Student: The target is a bacterial PIN domain nuclease.

Target sequence: MAYLVDTNLLLRSVEPHHPMYGDTVNAISTLAVAGIGLFVASQNLVEFWRSATRPVDRNGLGFTVAEAEAELQRLETLFPVLPDVPEIYPEWRRIVLQYRVMGVNVHDARLVAVMRVHGLTHILTFNTGDFTRYSGEITSIHPATVTP

Starting binder: GEELFKEIMKKLTTVDARKAGWDFFTDTIKLIREYVEKKDLNDPKDRKEFEKKSQKLVKILAKKTGISEEDVREMHDWVAEKFIPVIKMIREAR

Backbone model:
Amino acid sequence: MAYLVDTNLLLRSVEPHHPMYGDTVNAISTLAVAGIGLFVASQNLVEFWRSATRPVDRNGLGFTVAEAEAELQRLETLFPVLPDVPEIYPEWRRIVLQYRVMGVNVHDARLVAVMRVHGLTHILTFNTGDFTRYSGEITSIHPATVTP
Amino acid sequence: GEELFKEIMKKLTTVDARKAGWDFFTDTIKLIREYVEKKDLNDPKDRKEFEKKSQKLVKILAKKTGISEEDVREMHDWVAEKFIPVIKMIREAR
Repeated sequence: MAYLVDTNLLLRSVEPHHPMYGDTVNAISTLAVAGIGLFVASQNLVEFWRSATRPVDRNGLGFTVAEAEAELQRLETLFPVLPDVPEIYPEWRRIVLQYRVMGVNVHDARLVAVMRVHGLTHILTFNTGDFTRYSGEITSIHPATVTP
Repeated sequence: GEELFKEIMKKLTTVDARKAGWDFFTDTIKLIREYVEKKDLNDPKDRKEFEKKSQKLVKILAKKTGISEEDVREMHDWVAEKFIPVIKMIREAR
């Protein structure tokens, strides 16, 4: 079984003082030790970089390029990256039409397209509500529900 | 084994202890990938180097958490047993 790890867990994993840090590291380590494959899309790493390098007063982590690069290297060691393949774009088109996806929600729809193309059925995310419309195709798992 | 892993996870209650546990976990995976992908864990020389490097990680976690080196080593060895086959499988699927 294989899970996609959403960007919000990646961000929490580099913020030891964040209230969700414990749930993040517990969920990832528990699933990994259980032999569940944990993957990211390239989109998750792009979004991580964007959020990590934004100023703290604009809800970023305030990382320098060097700091973001060091953390990205750690994340790539931990999580294999699902390749960007030509099939993702038409699958995203199907999803946004079928679920009538608009605005900023198109980005989560693209993650669902990546999952469908690569045969992943589960996404680990703090924002399970953002994925409820896709419940006929994928299952969202909140980190706090993962027990050792 | 699995029970020791769960017991150690329960002991990681402070921010500092959780970060130390996370760093230990990620550094252990990095070390396993290095030796699976670039070395040979069936080679006695490479295995001995792996175990020496992993002992440094064990000592860091034990020092930062107060958990005995013996318990941390046992957990490390169990985690490595679980992860080596997974990393080999990912390498072969590429």

Tutor: Every structure and change in binding here is predicted, not measured.

Student: What does the binder swap F25A do?

Tutor: Predicted binding is weaker. F25, on binder helix 2, rests against target S29 and L78. With alanine the binder cannot be placed reliably, so a lost hydrophobic contact is only an inference.

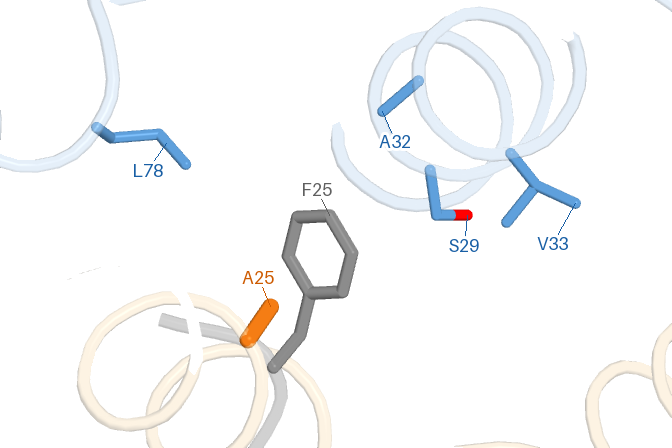
F25A near target S29, A32, V33 and L78, with the old side chain gray, the new orange and target residues blue. Throughout, dashed lines are the polar contacts of just the one model drawn; some don't hold up in repeat predictions, and the text doesn't count them.

Student: And W22I, on the same helix?

Tutor: The predicted effect is negative. The tryptophan spans target S13, V25, I28 and L78. Isoleucine is probably too small for that, though this mutant's position on the target is uncertain.

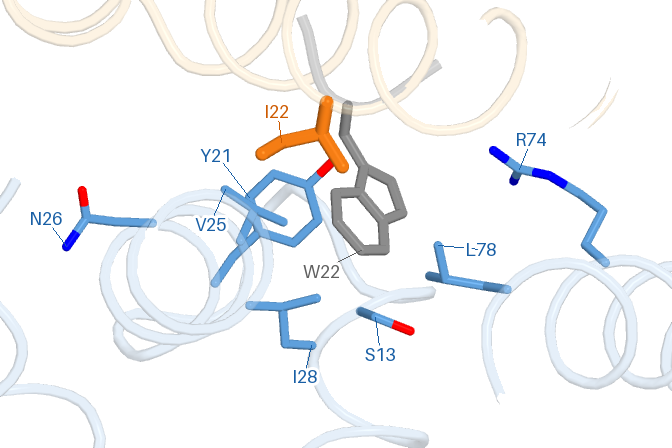
W22I, laid onto the parent's pose, near target S13, V25, I28 and L78.

Student: What about F25L?

Tutor: Predicted binding is reduced, again without a trustworthy model of the complex. Leucine is still hydrophobic, so target S29 and L78 may favor the ring's size or shape.

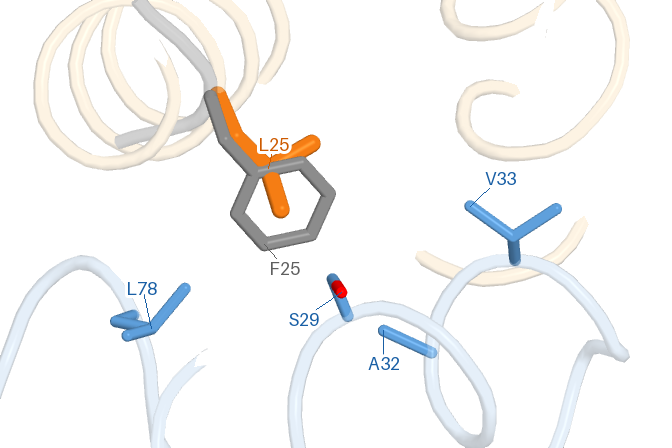
F25L beside target S29, A32, V33 and L78.

Student: How does I90Q fare, on binder helix 4?

Tutor: Predicted binding is improved, and this mutant becomes the parent sequence for further swaps. Both side chains touch target P80, while binder R33 stops packing against target T77. These contacts don't explain the gain.

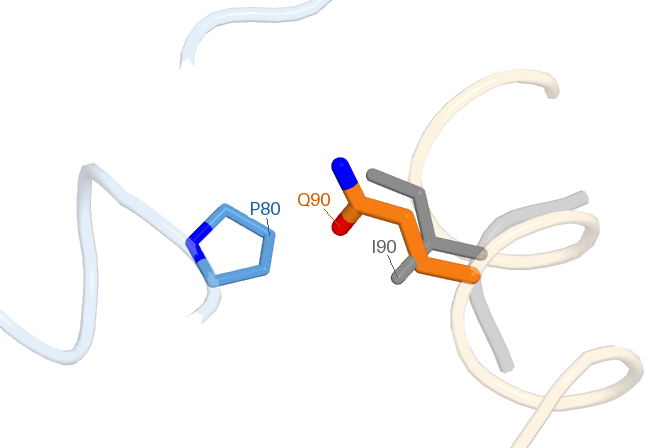
I90Q next to target P80.

Student: What happens with F83L, also on helix 4?

Tutor: It is expected to be a much stronger binder, so the parent sequence now carries I90Q and F83L. Leucine keeps the contact with target A32, and binder R33 settles against target T77 again. Perhaps the smaller side chain fits more comfortably against the target helix.

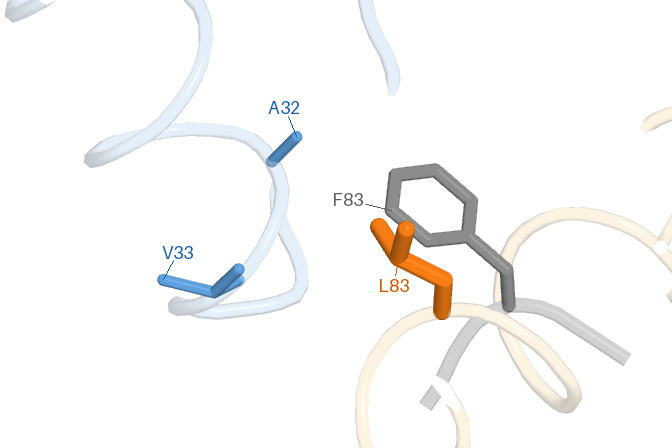
F83L beside target A32 and V33.

Student: And K6R together with Q90M?

Tutor: Predicted binding is about unchanged, and neither swap is kept. Arginine, on binder helix 1, meets target P148 as lysine does. Methionine retains target P80 and reaches G37, L38 and F39, while binder R33 gains a hydrogen bond to the target's E76 backbone. Extra contacts need not bring a benefit.

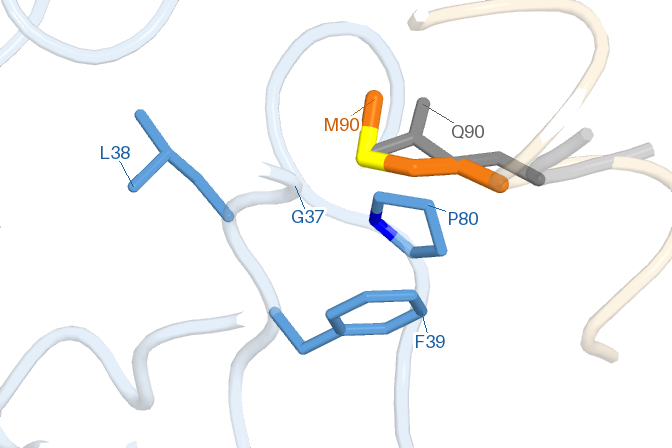
Q90M among target G37, L38, F39 and P80.

Student: What does K6F do alone?

Tutor: The predicted effect is roughly neutral, so the parent sequence stays. The ring keeps target P148 and adds T30, suggesting that lysine's charge matters little here.

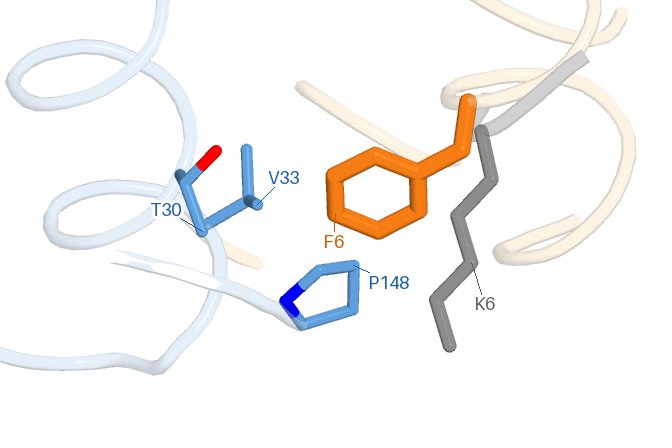
K6F near target T30, V33 and P148.

Student: What about W22I in the current parent sequence?

Tutor: Predicted binding is far weaker. Tryptophan lies across target S13, Y21, V25, I28 and L78, whereas isoleucine reaches only V25. A compact side chain apparently cannot bridge these target helices as the broad indole ring does.

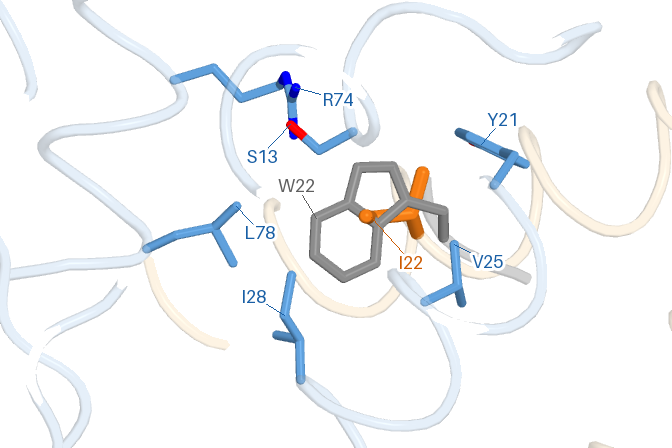
W22I with target S13, Y21, V25, I28 and L78.

Student: And I29H, on binder helix 2?

Tutor: Predicted binding is much the same, and isoleucine stays. Histidine keeps target L78 but loses T77, while binder Q90 gains a hydrogen bond to the target's L38 backbone. The position seems to tolerate some polarity.

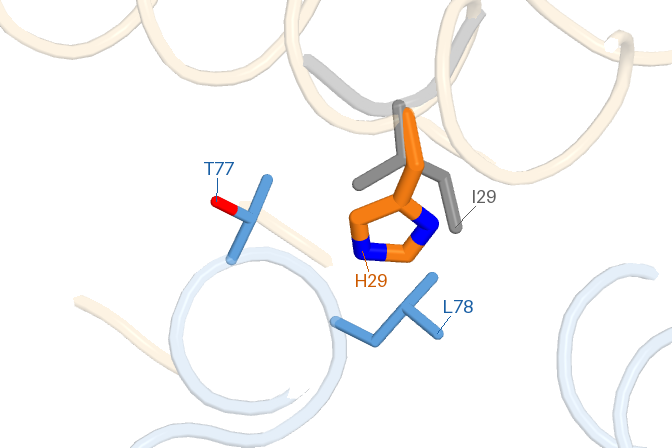
I29H beside target T77 and L78.

Student: How do F5D and K30V fare together?

Tutor: The predicted effect is strongly negative. F5, on binder helix 1, covers target V33, but aspartate finds no lasting partner. Binder K6 also loses target P148, and binder V79 loses target V33. On helix 2, valine preserves lysine's contact with target T77. That points toward F5D, although the pair doesn't isolate it.

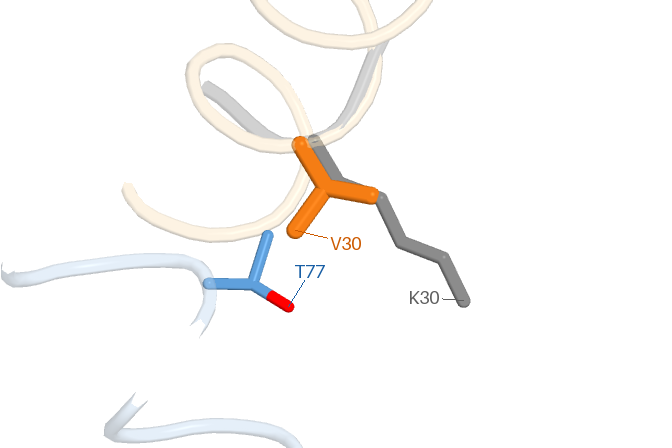
K30V next to target T77.

Student: What about I29V with A93M?

Tutor: Predicted binding is stronger, and both swaps join the parent sequence. Valine holds target L78 but gives up T77. On binder helix 4, methionine reaches F39 in a target strand, where alanine has no stable contact. Binder Q90 gains a hydrogen bond to the target's L38 backbone, and binder R33 no longer leans on target T77. Methionine against an aromatic ring plausibly helps, but neither swap can be credited alone.

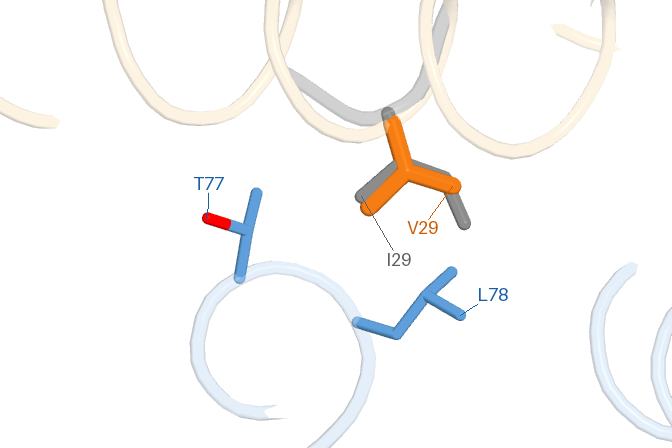
I29V beside target T77 and L78.

Student: What does F5E do?

Tutor: This mutant is expected to be a weaker binder. Phenylalanine sits against target S29 and V33, while glutamate makes no persistent contact. Binder M9, R18 and F25 also lose target N26, G22 and A32, respectively. As with aspartate, a charge seems ill suited to this partly hydrophobic surface.

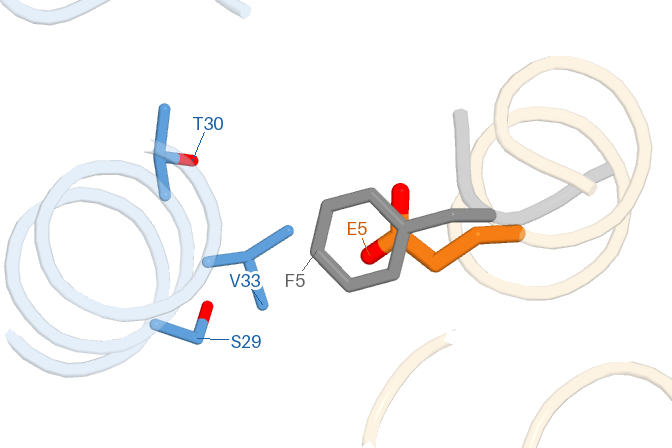
F5E near target S29, T30 and V33.

Student: And L83P?

Tutor: Predicted binding is greatly reduced. Proline loses leucine's contact with target A32, binder V86 shifts from target G35 to G37, and binder Q90 loses its bond to target L38. Lacking a backbone amide hydrogen, proline probably distorts helix 4.

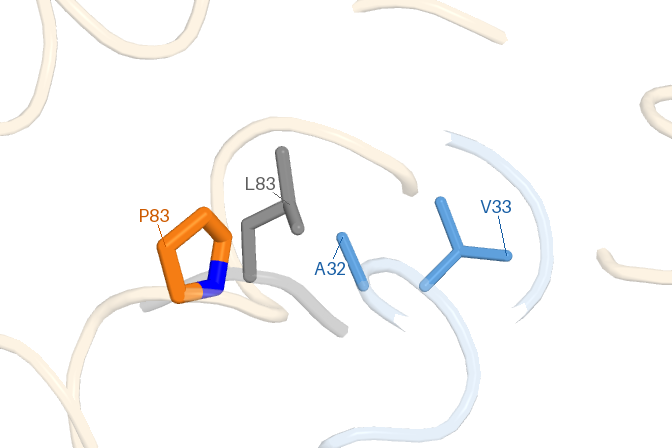
L83P beside target A32 and V33.

Student: How about K6Y with F25S?

Tutor: Much weaker binding is predicted. Tyrosine still meets target P148, but serine only grazes target L78, where phenylalanine covers S29, A32 and L78. Binder T26 and V29 gain packing against target R74 and T77, while binder M9, R18 and W22 lose target N26, G22 and Y21. Given the earlier swaps at both positions, F25S is the likelier cause.

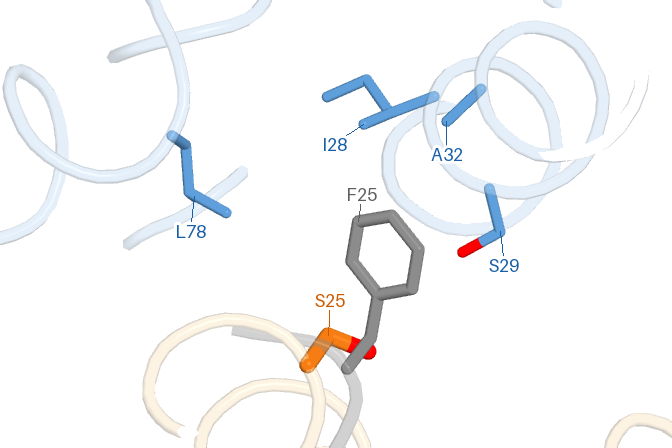
F25S among target I28, S29, A32 and L78.

Student: And F25Q with K30M?

Tutor: The predicted effect is large and negative. Glutamine keeps target S29 but loses the hydrophobic A32 and L78. Methionine stays on target T77, now joined by binder R33, and binder D27 forms a salt bridge with target R74. Those additions apparently cannot make up for the missing ring.

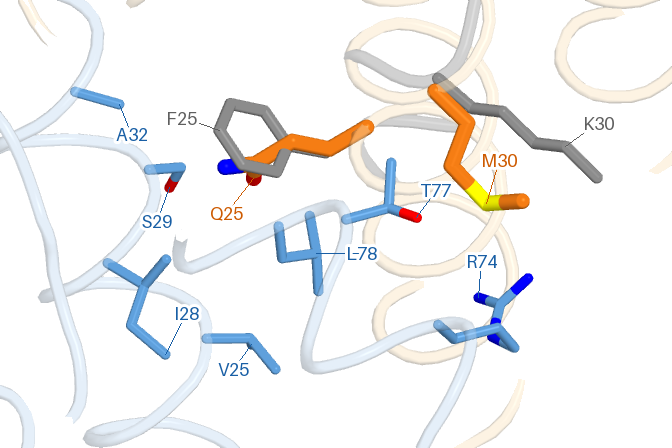
F25Q and K30M near target S29, A32, R74, T77 and L78.

Student: What does K30I do by itself?

Tutor: Predicted binding is essentially unchanged, so lysine stays. Isoleucine also touches target T77, and the salt bridge to target R74 passes from binder D23 to D27. This tolerance suggests that the earlier position 30 mutants suffer mainly from their accompanying swaps.

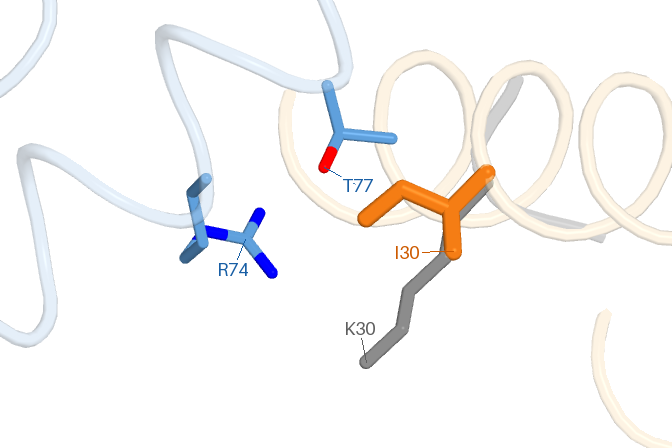
K30I beside target R74 and T77.

Student: What about W22V?

Tutor: It is expected to be a far weaker binder. Valine retains target Y21 and V25 but loses I28, L78 and S13, including the hydrogen bond to the S13 backbone. Binder M9 and F25 lose target N26 and A32, though binder V29 gains target T77. Like isoleucine, valine seems too small.

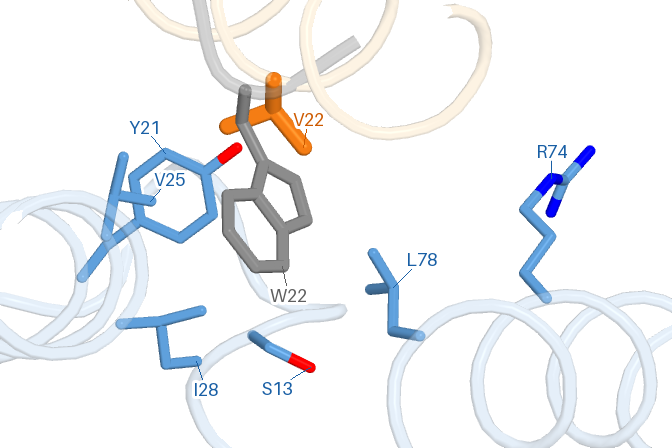
W22V with target S13, Y21, V25, I28 and L78.

Student: And R18L, on binder helix 2?

Tutor: The predicted effect is about neutral, and the swap is not kept. Either side chain lies against target Y21 and G22, so arginine probably contributes through its hydrocarbon stem more than its charge.

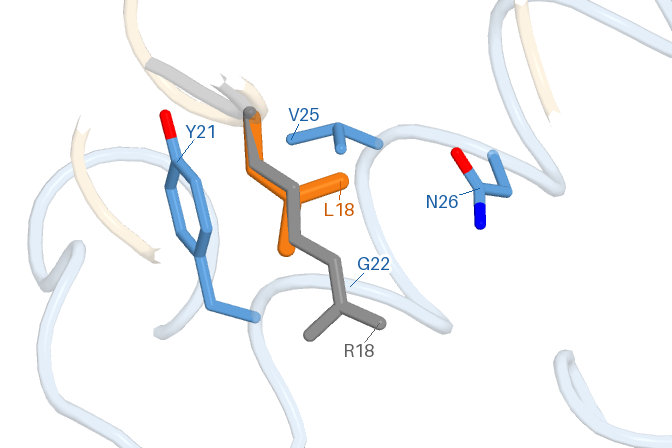
R18L near target Y21, G22, V25 and N26.

Student: Which design ranks highest overall?

Tutor: The one carrying I29V, F83L, I90Q and A93M. Its interface is modelled with confidence, and its predicted binding is far stronger than the starting binder's.

Final binder: GEELFKEIMKKLTTVDARKAGWDFFTDTVKLIREYVEKKDLNDPKDRKEFEKKSQKLVKILAKKTGISEEDVREMHDWVAEKLIPVIKMQREMR

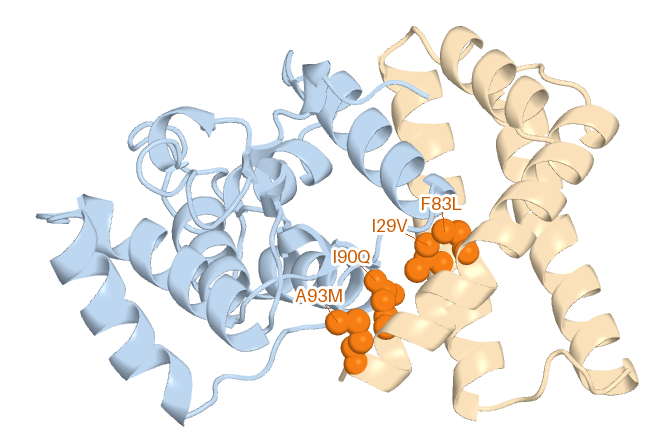
The final complex, with the target pale blue, the binder pale orange and side chains that differ from the start as orange spheres.

Student: So what does this target want from a binder?

Tutor: The predictions favor large aromatics on binder helix 2: W22 stretching from target S13 to L78, and F25 over target S29, A32 and L78. On helix 1, they favor hydrophobic F5 against target V33. On helix 4, they prefer leucine at 83 against target A32 and glutamine over isoleucine at 90. They also favor M93 against target F39, though only its pairing with binder V29 is assessed. Binder positions 6, 18, 29 and 30 accept varied side chains. The predictions argue against smaller residues at 22 or 25, acidic ones at 5, and phenylalanine or proline at 83.